# Substitutions in a minibinder against a DUF5615 protein

The target is a bacterial DUF5615 domain-containing protein.

Target sequence: MRIQLYIDEDAMAKILVKGLRARGIDVVTVFEEDMTGCADEEQLEYATNQKRTLYTFNVGDFCRIHKEYLTIGKFHAGIVVVNRTRYSVGDQIKRLSELIHKKSAEEMNNNLLFL

Starting binder sequence: QSVREELTPYYKQMASYVAAMQARGGLSEEDQDQIDAVQDMQDDIVIMLTGSTAVRDARRAARRARRQ

Modelled complex:
């Protein structure tokens, strides 16, 4: 199955979302799902229930959550983290497209990747 | 060993992220806070795998010196 994205509110720039959708990538945002302001764990559980990989700028918090999940054997559908200022929107689109070309949604299960 | 096998790839990704950010330079206070959080998790992993706090303790000392 192809990776489907769930993009948190800090990462959901309109240009990014439009660019990904123009490439046929299935994307939903925290805002569209009415999940803004929810705790990080709630966002991850929601994305997981939707079988979506979470895409976020919140590197530290999601690395911590991922370590906790591994330690207790809790399942999630995957996380991609990236520093807010490391890549332009165009570079984010390119790298996300490359990731989705390389990996299936199932390969993201219980994985955290740095973009 | 199972937990060790699952944590080692994440330690390596964290190390690569930290190295890339530090090589970039021009780090904001927010960038440094994120790097510090990732390194704290690296240190936790080292403690879990080795039983030693020496790496964490050295890093904490270096952070105190950096704030000077």
């Amino acid at each position: 199955m192809r990776i489907q994205l769930y993009i948190d509110e800090d990462a959901m720039a309109k240009i990014l979302v439009k660019g990904l959708r123009a490439r046929g990538i299935d994307v939903v945002t925290v805002f569209e799902e009415d999940m803004t302001g929810c705790a990080d764990e709630e966002q991850l559980e929601y994305a997981t229930n939707q079988k979506r990989t979470l895409y976020t700028f919140n590197v530290g918090d999601f690395c911590r959550i991922h370590k906790e999940y591994l330690t207790i054997g809790k399942f999630h559908a995957g996380i991609v983290v990236v520093n807010r200022t490391r890549y332009s929107v165009g570079d984010q689109i390119k790298r996300l497209s490359e990731l989705i070309h390389k990996k299936s949604a199932e390969e993201m299960n219980n994985n955290l990747l740095f973009l | 060993q199972s937990v060790r096998e699952e944590l080692t790839p994440y330690y390596k990704q964290m190390a690569s992220y930290v190295a890339a950010m530090q090589a970039r330079g021009g780090l904001s206070e927010e960038d440094q806070d994120q790097i510090d959080a990732v390194q704290d998790m690296q240190d936790d992993i080292v403690i879990m795998l080795t039983g030693s706090t020496a790496v964490r303790d050295a890093r904490r000392a270096a952070r105190r010196a950096r704030r000077q």

However plausible they look, the structures and binding effects described here are computed predictions, not measurements.

## Contacts along the two binder helices

Q: How would Y10->S with Q34->W change the binder's interaction with the target?

A: It is predicted to weaken it, so the starting design remains the running best. Y10, on the binder's first helix, lies against target H66, N111 and L112, hydrogen-bonding to N111 and the L112 backbone. Q34, on the second helix, touches target V59 and bonds to N83 and the F57 backbone. The candidate cannot be placed reliably, and either the small serine or the bulky tryptophan could be responsible.

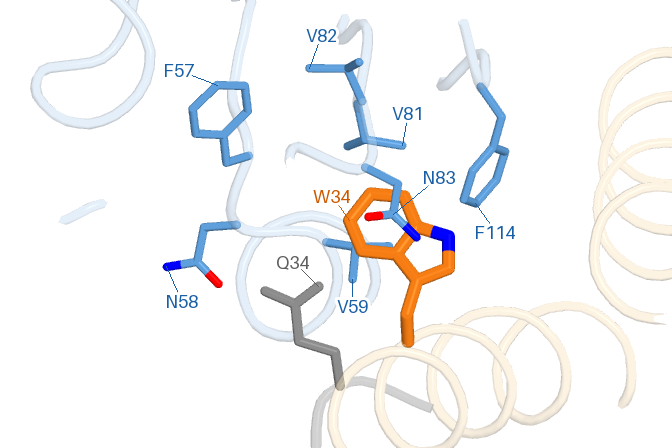
Q34->W is shown with the old side chain in gray, the new one in orange and target residues, including F57, V59 and N83, in blue. The close-ups each come from a single predicted structure, whose polar contacts are dashed; the discussion ignores those that don't recur across predictions.

Q: Is the M14->K candidate worse at binding the target than the running best?

A: Yes, it is predicted to be far worse. M14, on the binder's first helix, rests against target F114. The lysine version has no dependable modelled position, but a charge probably sits poorly beside that aromatic ring.

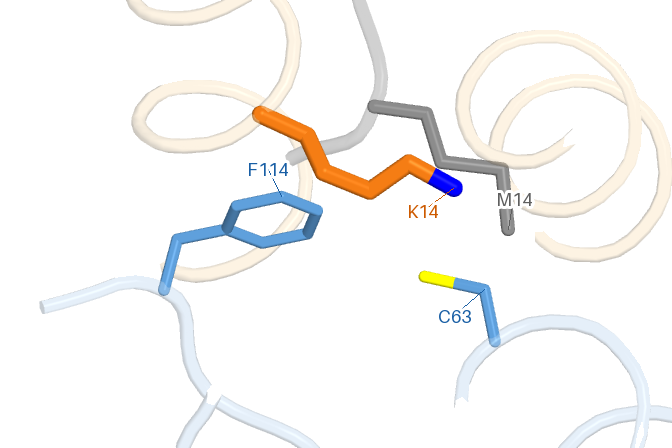
M14->K is shown with target C63 and F114.

Q: Is the candidate with D31->P and M41->L expected to keep, gain or lose binding?

A: It is likely to keep it, and the running best stands. On the binder's second helix, leucine covers target C63, R64 and K67 as methionine did, while proline gives up the hydrogen bond to target N83. Binder Q13 and Q34 lose bonds to the target backbone at F114 and F57. Binder R24 gains contacts with the target's T85 backbone and R86, which may compensate.

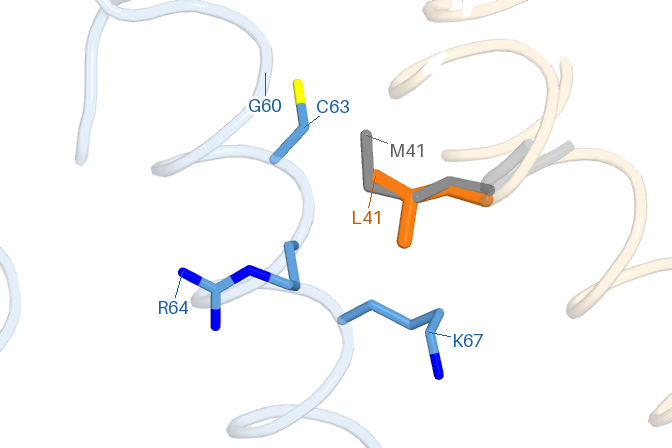
M41->L is shown with target G60, C63, R64 and K67.

Q: With M21->L and Q34->E, is binding tightened or loosened?

A: Seemingly neither, according to the prediction, and the pair is not kept. Leucine on the binder's first helix meets target N83 just as methionine did. Glutamate retains the contacts with target V59 and N83 but loses the F57 backbone bond, while binder Y17 gains one to the target's N83 backbone.

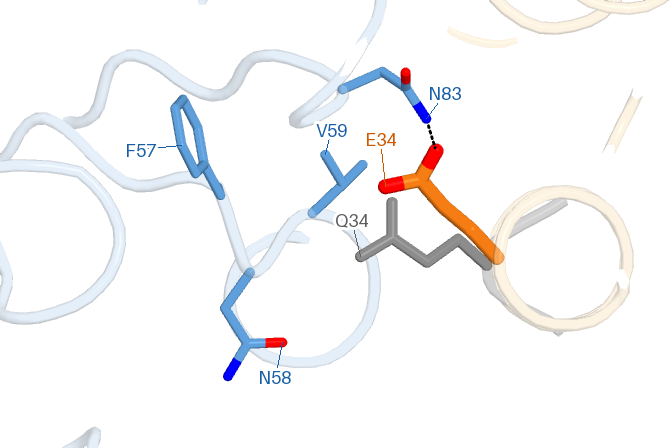
Q34->E is shown with target F57, N58, V59 and N83.

Q: How would M14->R with A20->I change the interaction?

A: It is expected to weaken it greatly. Before the change, binder M14 leans on target F114, and A20, further along the same helix, only grazes target R86. No trustworthy complex emerges afterwards, and this pair alone cannot show which substitution matters.

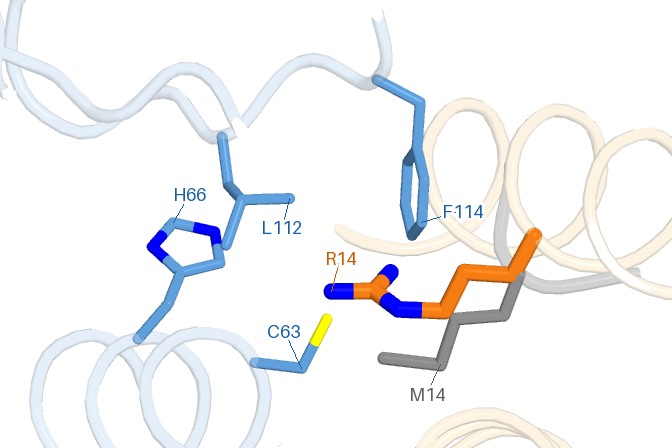
M14->R is shown with target C63, H66, L112 and F114.

Q: Is a candidate with only M14->R worse at binding than the running best?

A: Yes, its computed binding is far worse. Its placement is again uncertain, but arginine is enough to cause a large drop without A20->I. Together with the lysine result, this suggests that the surface at target F114 needs a nonpolar partner.

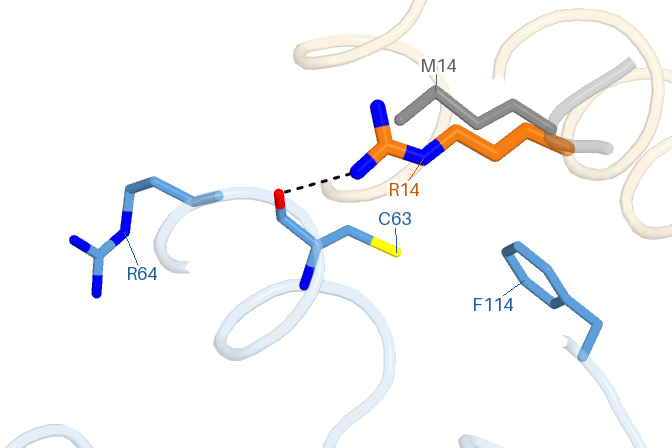
M14->R is shown with target C63, R64 and F114.

Q: Should the Y10->T candidate be expected to keep, gain or lose binding?

A: It is predicted to keep it, without displacing the running best. Threonine gives up tyrosine's contacts with target N111 and L112 and only brushes H66, while binder L7 comes to rest on target L70. The tyrosine's hydrogen bonds therefore seem to bring little net benefit.

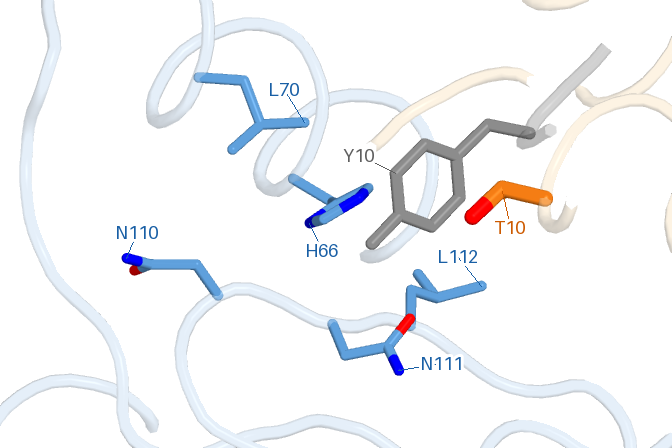
Y10->T is shown with target H66, L70, N111 and L112.

Q: With M41->N and I45->Q, is binding tightened or loosened?

A: Greatly loosened, by the look of the prediction. On the binder's second helix, M41 lies across target C63, R64 and K67, and I45 just reaches K67. The new contacts cannot be modelled with confidence. Polar amides may be a poor match for cysteine and the hydrocarbon stems of arginine and lysine, though neither substitution is tested alone.

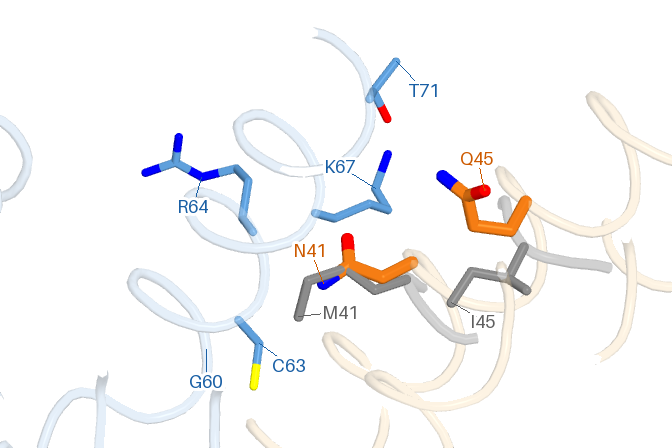
M41->N and I45->Q are laid onto the earlier design's pose beside target C63, R64, K67 and T71.

Q: How would Y10->T with M21->Q change the interaction?

A: It likely wouldn't change predicted binding, so the start is still the running best. Binder T10 touches and hydrogen-bonds to target H66, leaving N111 and L112. Binder Q21 only skims target N83 and R86, where methionine sat against N83. Binder L7, M14 and I45 gain contact with target L70, C63 and K67 respectively, perhaps offsetting these losses and that of binder Q13's bond to the target's F114 backbone.

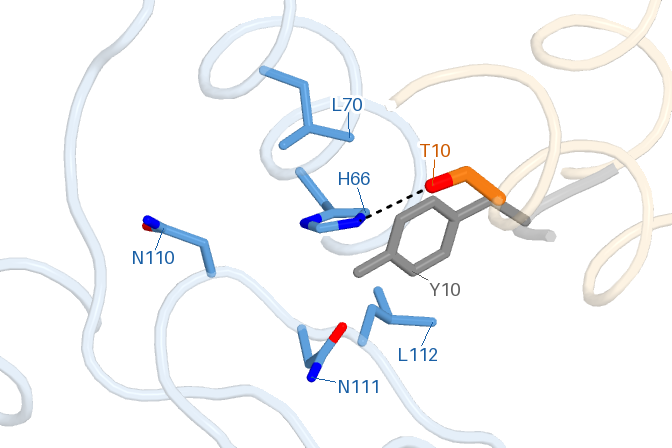
Y10->T is shown with target H66, L70, N110, N111 and L112.

## The first binder helix, from target L70 to the N83 loop

Q: Is the candidate with Y17->L and M21->I worse at binding than the running best?

A: Yes, it is predicted to be worse. Binder Y17 spans target V59 and F114, and binder M21 meets target N83. Leucine may fill the ring's space poorly, but with no reliable structure and isoleucine arriving alongside it, the cause stays open.

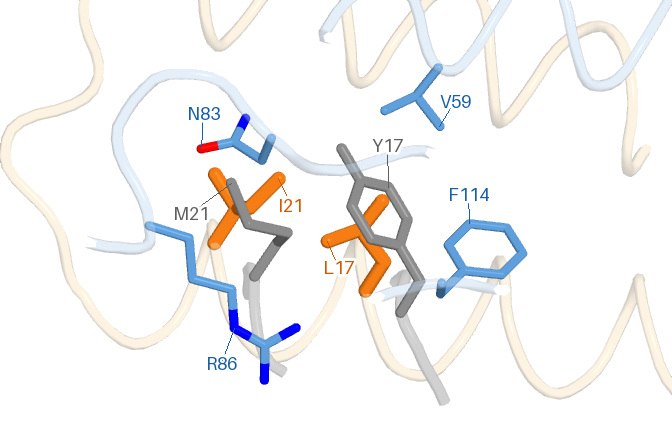
Y17->L and M21->I are shown with target V59, N83, R86 and F114.

Q: Is the Y10->F candidate expected to keep, gain or lose binding?

A: It is expected to gain a great deal, and it becomes the running best. The hydrogen bonds to target N111 and L112 disappear, but the ring keeps touching H66 and L112 and now also meets C63, K67 and L70. Shedding the hydroxyl probably lets it settle against the nonpolar parts of the target helix, which threonine is too small to span. Binder V3 and L7 also gain contact with target T71 and L70. These gains apparently outweigh binder Q13's lost contacts with target L113 and the F114 backbone, and binder R24's lost bond to target T85.

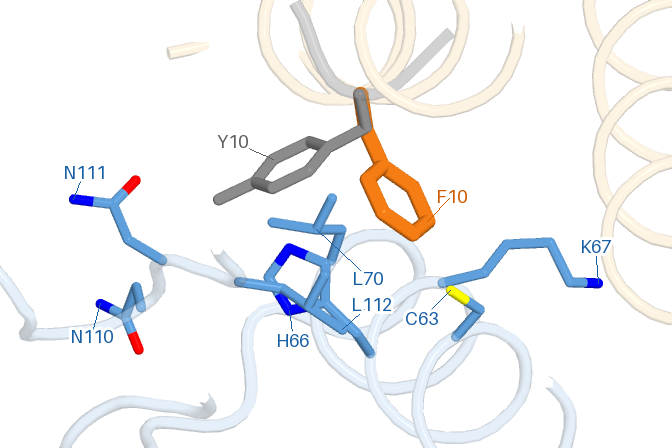
Y10->F is shown with target C63, H66, K67, L70 and L112.

Q: With E6->L added, is binding tightened or loosened?

A: Tightened, as modelled, and the running best now carries both L6 and F10. Old and new side chains alike lie against target L70, and leucine is presumably a better neighbour for it than a charged glutamate. Elsewhere, binder R24 now sits close to target R86, which is also positive.

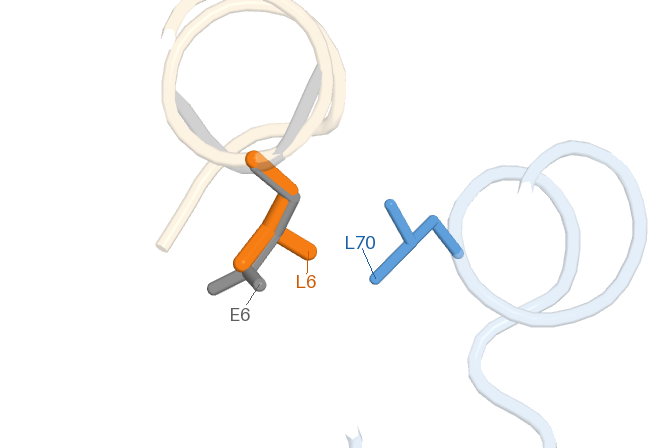
E6->L is shown with target L70.

Q: How would R24->A change the interaction?

A: It is predicted to make little difference, so R24 stays. Alanine removes the positive charge near target R86 and makes no lasting contact of its own. Any repulsion there seems to cost little, perhaps because water screens it.

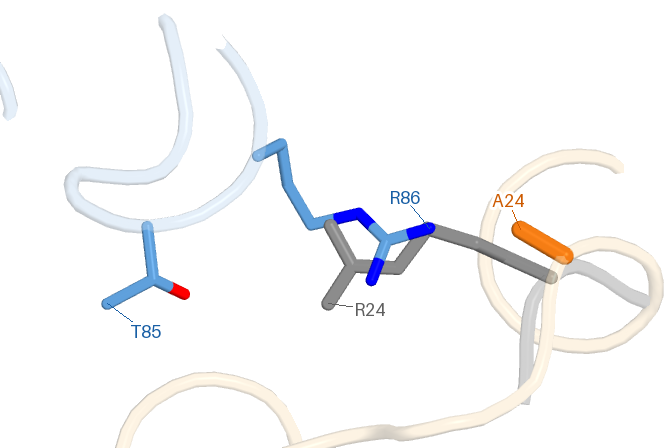
R24->A is shown with target T85 and R86.

Q: Is the Y17->F candidate worse at binding than the running best?

A: Yes, it is computed to be worse, and Y17 is retained. Phenylalanine still touches target V59, N83 and F114 but cannot make tyrosine's hydrogen bond to N83. Among other shifts, binder V3 leaves target T71, and binder Q34 trades a bond to the target's G60 backbone for bonds to N83 and the F57 backbone. A hydroxyl thus appears useful beside this polar loop, unlike at binder position 10.

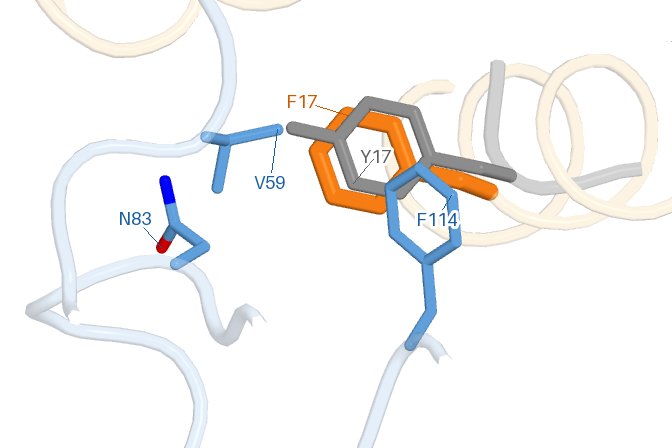
Y17->F is shown with target V59, N83 and F114.

## The target's N83 to R86 loop and neighbouring helix

Q: Would the E30->F candidate be expected to keep, gain or lose binding?

A: It is predicted to lose binding and is set aside. E30, on the binder's second helix, forms a salt bridge with target R84, which phenylalanine hardly reaches. Binder Y17 also parts from target N83, and binder Q34 from target V59. The charge pair may help hold this end of the interface in place.

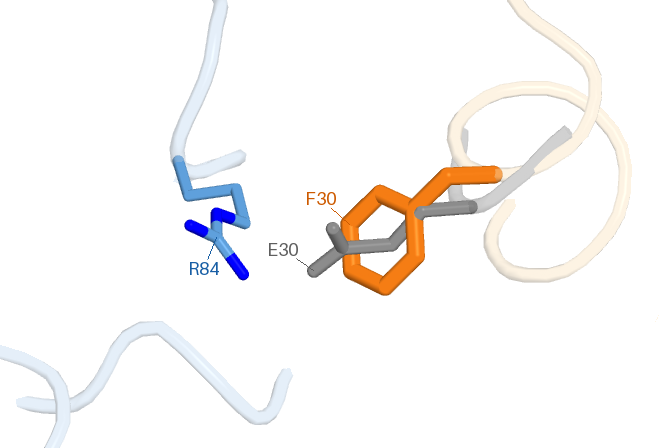
E30->F is shown with target R84.

Q: With R24->K, is binding tightened or loosened?

A: Seemingly neither, as computed, and the running best is unchanged. Arginine lies near target R86, whereas lysine keeps the charge without settling against the target. As with alanine, the side chain at this position appears to matter little.

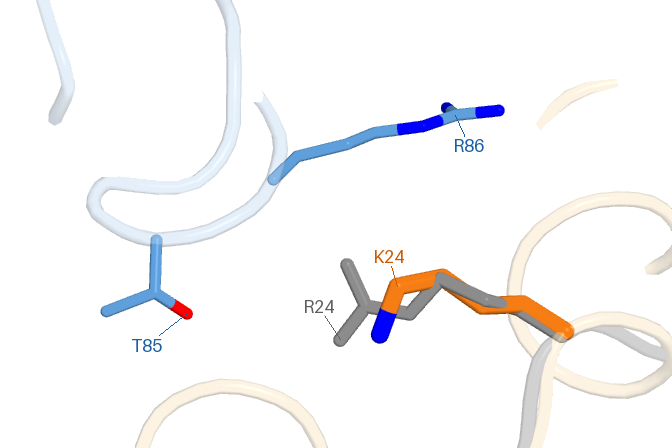
R24->K is shown with target T85 and R86.

Q: How would A19->K with M41->V change the interaction?

A: It is predicted to strengthen it, and both substitutions join the running best. Position 19, on the binder's first helix, has no persistent target contact before or after. Binder V41 meets target C63, R64 and K67 as methionine did, so the contacts do not explain the gain. Valine may lose less freedom on binding, or lysine may act indirectly, but neither can be credited alone.

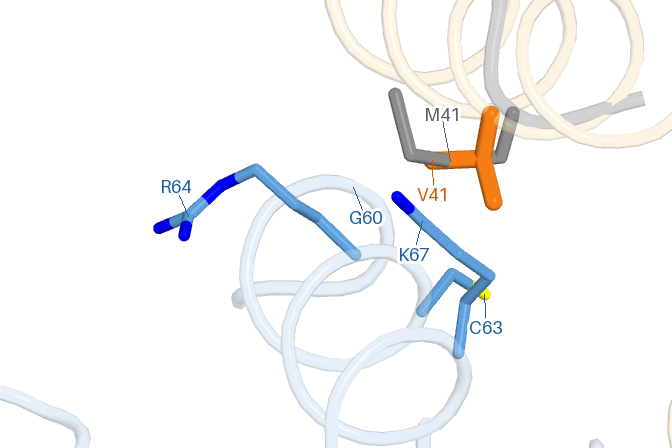
M41->V is shown with target G60, C63, R64 and K67.

Q: Is the D31->E candidate worse at binding than the running best?

A: No, it is predicted to be equivalent, and D31 stays. The longer side chain exchanges a hydrogen bond to target N83 for one to T85 in the same loop, apparently an even trade.

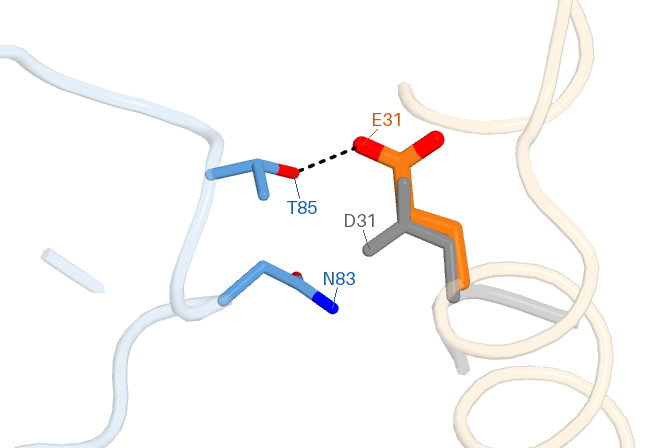
D31->E is shown with target N83 and T85.

## The whole interface

The best design overall carries E6->L, Y10->F, A19->K and M41->V. It is predicted to bind far better than the start, and its interface is modelled with confidence.

Its sequence: QSVRELLTPFYKQMASYVKAMQARGGLSEEDQDQIDAVQDVQDDIVIMLTGSTAVRDARRAARRARRQ

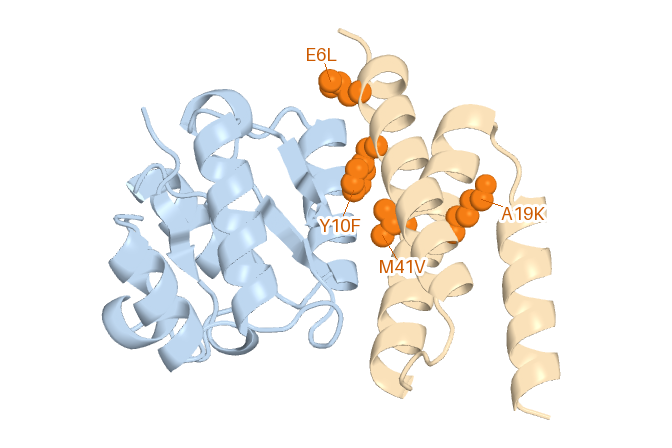
The whole final complex is shown with the target in pale blue, the binder in pale orange and the side chains that differ from the start as orange spheres.

## What this target wants from a binder

Along the target helix from C63 to T71, the predictions favor nonpolar side chains. The clearest preference is phenylalanine at binder position 10, followed by leucine at 6, facing target L70. Methionine, leucine and valine all appear to fit at binder position 41, with valine present in the best design alongside K19.

Around target V59 and F114, they favor methionine at binder position 14 and tyrosine at 17, whose hydroxyl can reach target N83. The target loop beginning at N83 suits polar partners, especially binder E30 opposite target R84. Binder Q13 and Q34 add hydrogen bonds to the target backbone, while binder positions 21, 24 and 31 tolerate several alternatives.

The predictions argue most strongly against a positive charge at binder position 14 and against polar amides at 41 and 45 together. They also disfavor phenylalanine at 17 or 30, and the pairs Y10->S with Q34->W and Y17->L with M21->I. A hydroxyl is best judged by its surroundings: removing it improves predicted binding beside the target helix and weakens it beside the N83 loop.